# Minibinder variants against inositol-1-monophosphatase

The target is inositol-1-monophosphatase from Sphingomonadaceae.

Target sequence: MRDYRQLDSAVSGLMRSVAGAVILPRFRNLASGEIAEKSPGEIVTVADREAEERLAAGLAALDGGVRIVGEEACAADPALLRDLGRGAAWLVDPLDGTANFAAGRQPFGMIIALAVDGVVEAGWLYDPVADRMCHAIRGGGAFIGGRPLRTWPARRRRPIAALATQFMAPELRDDFHRRADGMFDRVPIPRCAAEHYPRLCLMQNDVAMFQRTLPWDHAAGALLLMEAGGRVARWDGGDYRIDDGKAGLLATASPALWEDARAALFEEAEREAVPALAVA

Starting binder sequence: SEKLERLEKAFEEVLKKIKNKSAIKMLKMKFKTFIAIFKEKEEKGDDDYEDAKEFADLNFYQVVLNNKLTDEEIKELQKFVKEMKEILN

Co-folded model of the target and the binder:
Amino acid sequence: MRDYRQLDSAVSGLMRSVAGAVILPRFRNLASGEIAEKSPGEIVTVADREAEERLAAGLAALDGGVRIVGEEACAADPALLRDLGRGAAWLVDPLDGTANFAAGRQPFGMIIALAVDGVVEAGWLYDPVADRMCHAIRGGGAFIGGRPLRTWPARRRRPIAALATQFMAPELRDDFHRRADGMFDRVPIPRCAAEHYPRLCLMQNDVAMFQRTLPWDHAAGALLLMEAGGRVARWDGGDYRIDDGKAGLLATASPALWEDARAALFEEAEREAVPALAVA
Amino acid sequence: SEKLERLEKAFEEVLKKIKNKSAIKMLKMKFKTFIAIFKEKEEKGDDDYEDAKEFADLNFYQVVLNNKLTDEEIKELQKFVKEMKEILN
């Protein structure tokens, strides 16, 4: 669409501007090791809130008719959550990877998605330190730094998996890891959805698994990977929808790997019960 | 621990404000998992609670989307999530 290029320029420019003003200065302070009055957790809270406010203002200036949905916005107006699948909405995660950020470490990122009637139409994932902008449009492909981003049918004998199990109960997590080690070379997770999805698109990882999936964290990355040629779906095989109230996503750089990865990672009862435990 | 006691007390209080039976069941299950994870962190001396704060947000999101809650119930859950995050800061 002709308007997408203008939209991409405006959204990318806004993301760079807000990250430069709000995120990066606070990161430099945390990374320096200087003692501050606020704890790292409080610094994250302030940075996240201020960045959401500035992103919301910039997106509203682009189109005042599109709702803005993020953690702070939903806290102020619960109806935004109830109506998530209706009409047009910007989904905003101004600071993803907050554990890393609080520790003065990379990666962390900024994520924006545009959804219409629950379907993700466009997405941006920005790494401010690297100045790396990934973006996608539904039906229009995926890009990194303006270059096409595509996966291919690579076959490692042991696929590389980044499995986000930190939200699992400890006994369930231990069982999951044992099964995963039967098929996969597990690597440390980046603790940042804005990094997980680009790594899959670049074929650095073959599989990522997420238990808890807030739409402002995952909508853009899911679109990016699918437009690059990968697959993202719920653990039961269902399509990802931002308003389905479910948890659990399995993402693979190669669509052919998806069913094998699901079978290896989840026993049949866990596919049904684990989504209920993860959601419930 | 002091944080654990505060978290458990806050949970007991919010449950008094929720009448939706399905939501109560979901909250109890989610809080049980949260506490197991929290206890593991305390035992390891891990004071990085950013994942736990995200978990609280995810629980709120999912309880609201999977249940027909009143506006008052949603507000009480928001207060609870905010209190949990303050305790974890």

All structures and binding outcomes described here are computed predictions, not measurements.

## Helix 2 beside target A169

The first mutant changes T to K at position 33 of the starting binder, the initial template, and is predicted to bind far worse. Binder T33 rests against target A169, and a long, charged lysine may fit poorly there. The mutant cannot be placed reliably on the target, so this explanation is tentative.

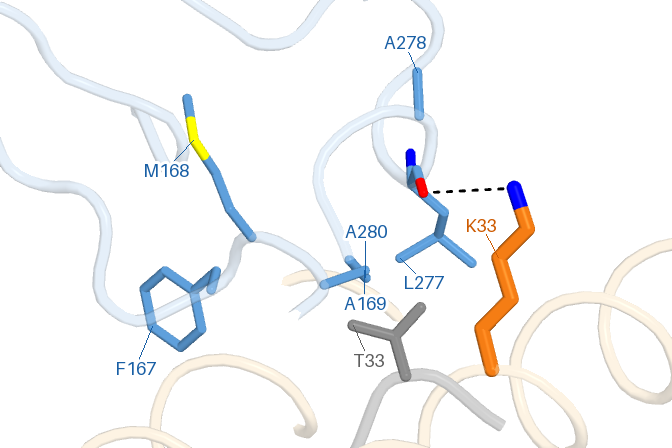
T to K at position 33 near target F167, M168 and A169, with the old side chain gray, the new one orange and target residues blue. These views use one predicted model apiece and draw its polar contacts as dashes; only those that persist from model to model count as bonds in the text.

## The helix 3 face

With Y to A at position 61, predicted affinity decreases. The tyrosine lies against target L81 and L214, which alanine hardly reaches, and binder Q62 also loses contact with target V279. A large side chain is probably needed to cover these leucines.

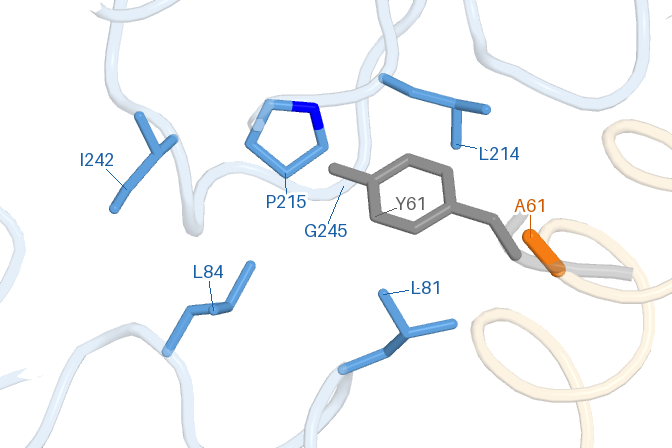
Y to A at position 61, with target L81, L214 and P215.

Changing L to F at position 58 increases predicted affinity. Leucine touches target R212 and L214; phenylalanine keeps both and adds T213 and A247, suggesting that the ring fills the site more completely. Elsewhere, binder Q62 gains a hydrogen bond to the backbone of target G245, while contacts with target M168, A169 and V279 are lost. This mutant becomes the template.

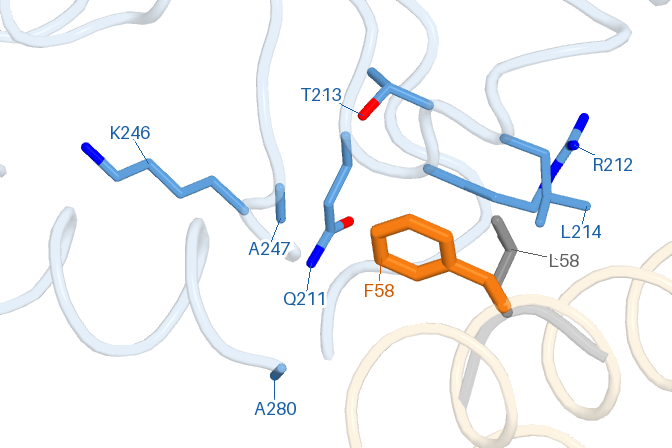
L to F at position 58, with target R212, T213, L214 and A247.

An edit of L to M at position 65 leaves predicted affinity about the same. Methionine retains leucine's contacts with target D243 and G245 and also reaches L81, without evident benefit in this template. The edit is not kept.

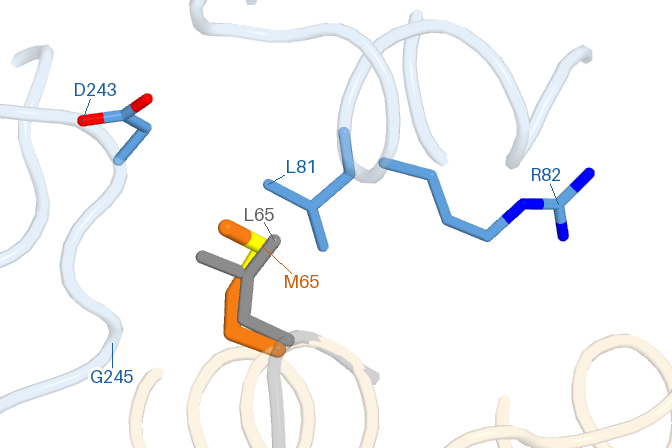
L to M at position 65, with target L81, D243 and G245.

The mutant with F to I at position 58 is predicted to bind worse. Isoleucine keeps target R212 and picks up F167, but gives up T213, L214 and A247, and the binder shifts on the target. A shorter, branched side chain apparently cannot span the surface that the ring covers.

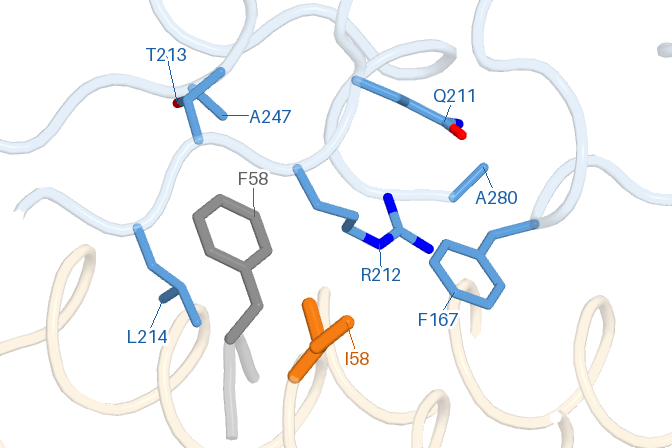
F to I at position 58, with target F167, R212, T213, L214 and A247.

Predicted affinity is essentially unchanged by K to S at position 53. Lysine only grazes target G41 and T45, and serine only grazes E71, so the position seems to contribute little. The template retains lysine.

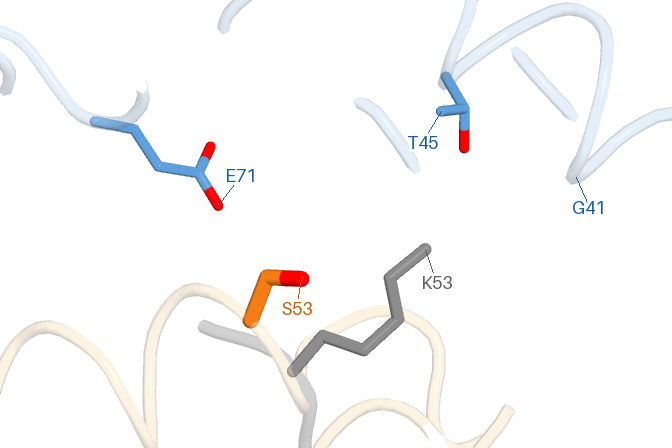
K to S at position 53, with target G41, T45 and E71.

## Helix 3 at the target loop around G245

For L to K at position 65, predicted affinity decreases sharply. Leucine sits against target D243 and G245, whereas the lysine mutant yields no dependable model of the complex. Although the target's aspartate might seem to invite a positive charge, the site may instead favor nonpolar packing.

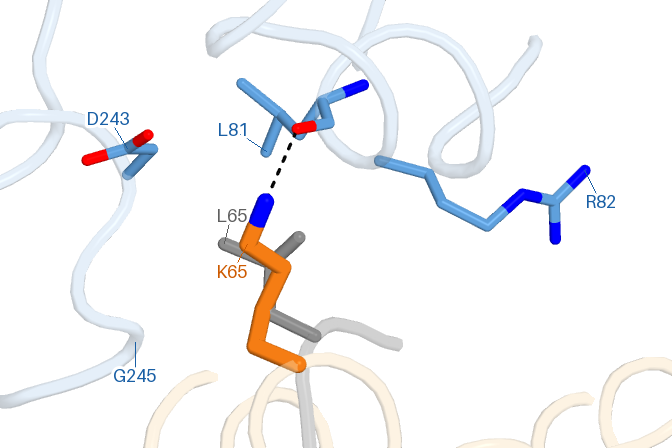
L to K at position 65, with target L81, R82, D243 and G245.

A mutant carrying N to G at position 66 is predicted to bind worse. The asparagine's hydrogen bond to the backbone of target G245 disappears, leaving only a glancing contact, and the binder moves. Glycine's flexibility may also weaken the helix.

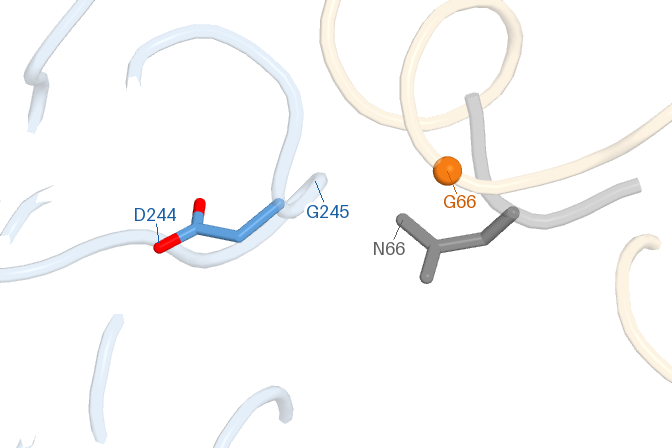
N to G at position 66, with target D244 and G245.

Changing N to D at position 66 decreases predicted affinity. Aspartate is similar in size to asparagine, yet it too loses the bond to target G245. Its side chain cannot donate a hydrogen bond, so both substitutions at this position point to a role for the asparagine amide as a donor.

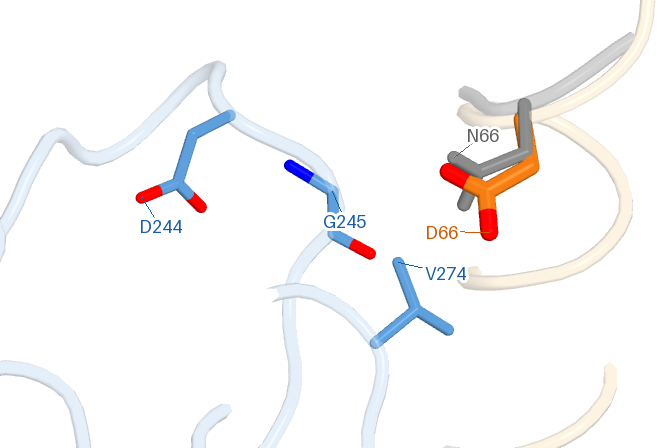
N to D at position 66, with target D244, G245 and V274.

With L to Y at position 65, the binder is predicted to bind worse. Tyrosine keeps target D243 and G245, adds L81, R82 and D244, and hydrogen-bonds to the D243 backbone. These gains do not explain the result, though a rigid ring with a polar tip may be costly to accommodate here.

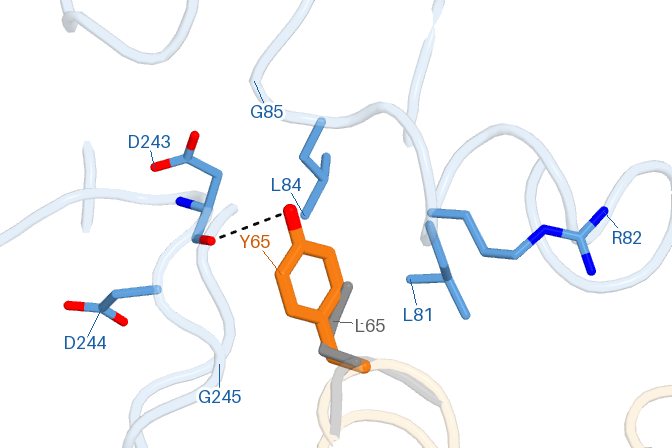
L to Y at position 65, with target L81, R82, D243, D244 and G245.

## Helices 2 and 3 around target F167 and R173

Predicted affinity increases with F to L at position 55. Both side chains contact target F167, but the surroundings change: binder T33 and I37 regain target A169 and M168, respectively, and binder E54 gains a backbone hydrogen bond with target R212. Binder E50 lets go of target T98 and A99, and binder Y61 of target G245. The smaller leucine may let neighboring residues settle closer to the target. The edit joins F58 in the template.

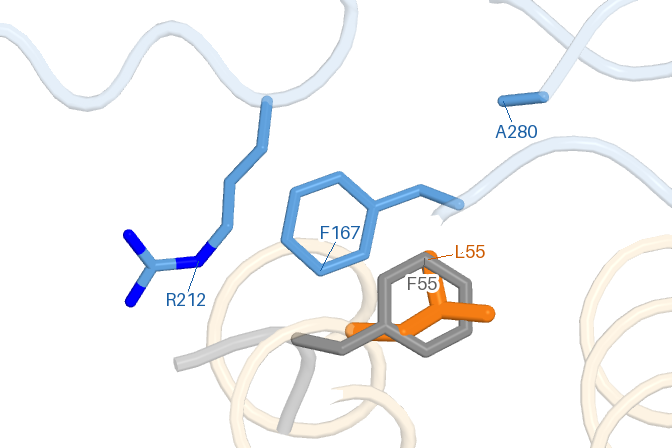
F to L at position 55, with target F167, R212 and A280.

The mutant with D to I at position 51 is predicted to bind about as well as the template. Isoleucine stays against target Q166 and exchanges the aspartate's salt bridge to R191 for contact with F167. The loss and gain may cancel, and the edit is not carried forward.

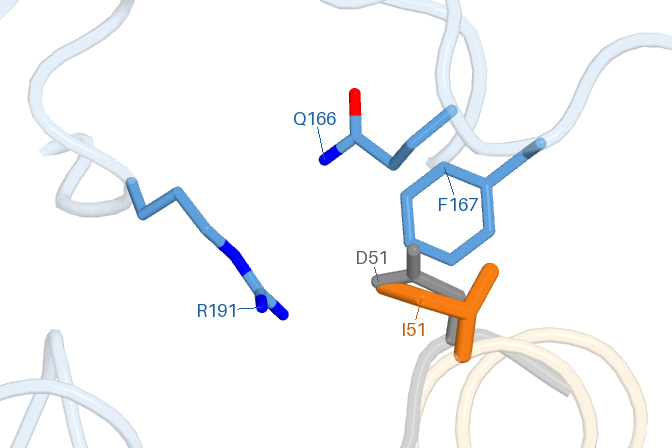
D to I at position 51, with target Q166, F167 and R191.

After an edit of E to H at position 40, predicted affinity decreases. Glutamate lies against target P170 and forms a salt bridge with R173, whereas histidine makes no lasting contact. Binder contacts with target M168 and A169 also disappear, suggesting that the charge pair helps hold helix 2 in place.

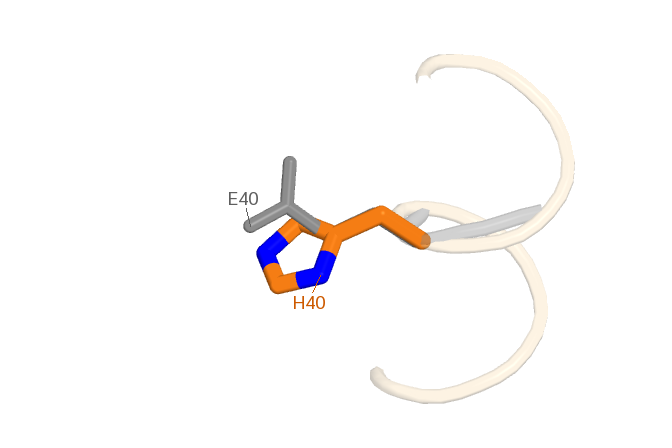
E to H at position 40, with the old binder overlaid on the new pose and no target residue near enough to draw.

## The two ends of helix 3

On the template containing L55 and F58, L to M at position 65 is predicted to bind better. Here leucine contacts only target G245, while methionine also reaches L81, L84 and D243. Its flexible, nonpolar chain plausibly bridges these target segments without lysine's charge or tyrosine's bulk. Because the same edit is neutral alongside binder F55, its benefit appears to depend on context. M65 enters the template.

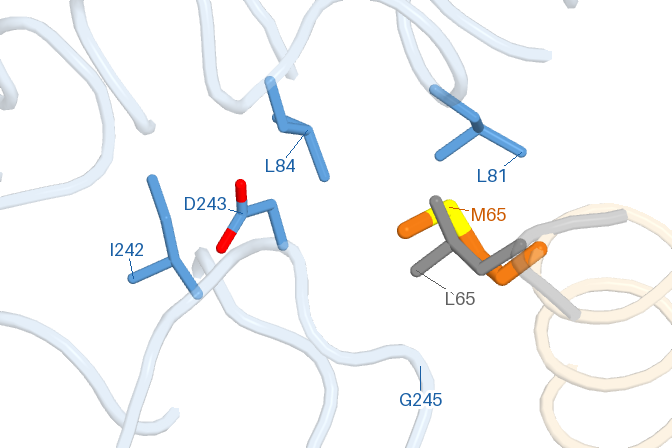
L to M at position 65, with target L81, L84, D243 and G245.

Changing E to G at position 50 makes no appreciable difference to predicted affinity. Neither residue holds a steady contact with the target in this setting, which fits the neutral outcome. The template keeps glutamate.

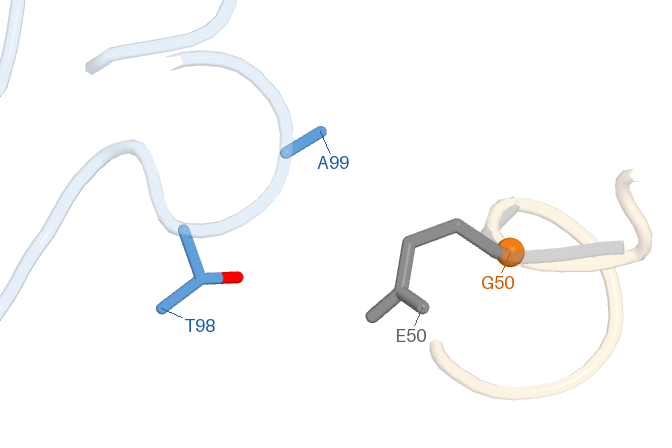
E to G at position 50, with target T98 and A99.

## The whole interface

The best design combines F to L at position 55, L to F at position 58 and L to M at position 65. It is predicted to bind far better than the starting binder, and its interface is modelled with confidence.

Final binder sequence: SEKLERLEKAFEEVLKKIKNKSAIKMLKMKFKTFIAIFKEKEEKGDDDYEDAKELADFNFYQVVMNNKLTDEEIKELQKFVKEMKEILN

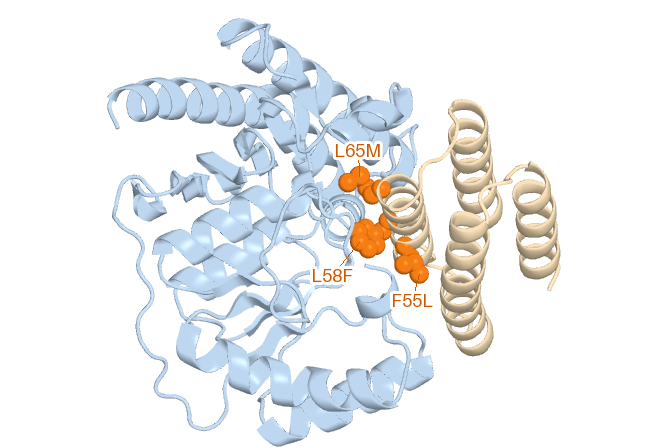
The final complex, with the target pale blue, the binder pale orange and side chains that differ from the start as orange spheres.

The predictions favor a largely hydrophobic face on binder helix 3, with each side chain sized to its site. Binder F58 spans target R212 to L214 and A247, and binder Y61 covers target L81 and L214. Leucine is preferred to phenylalanine at position 55, beside target F167, and with it in place, methionine is preferred at position 65.

Two polar anchors are also favored: an amide at binder position 66 for the backbone of target G245, and an acidic residue at position 40 for target R173. Binder positions 50, 51 and 53 tolerate the substitutions tried.

The predictions argue most strongly against lysine at binder positions 33 and 65. They also disfavor removing the rings at 58 and 61, replacing either polar anchor, and placing tyrosine at 65, where more contact comes with lower predicted affinity.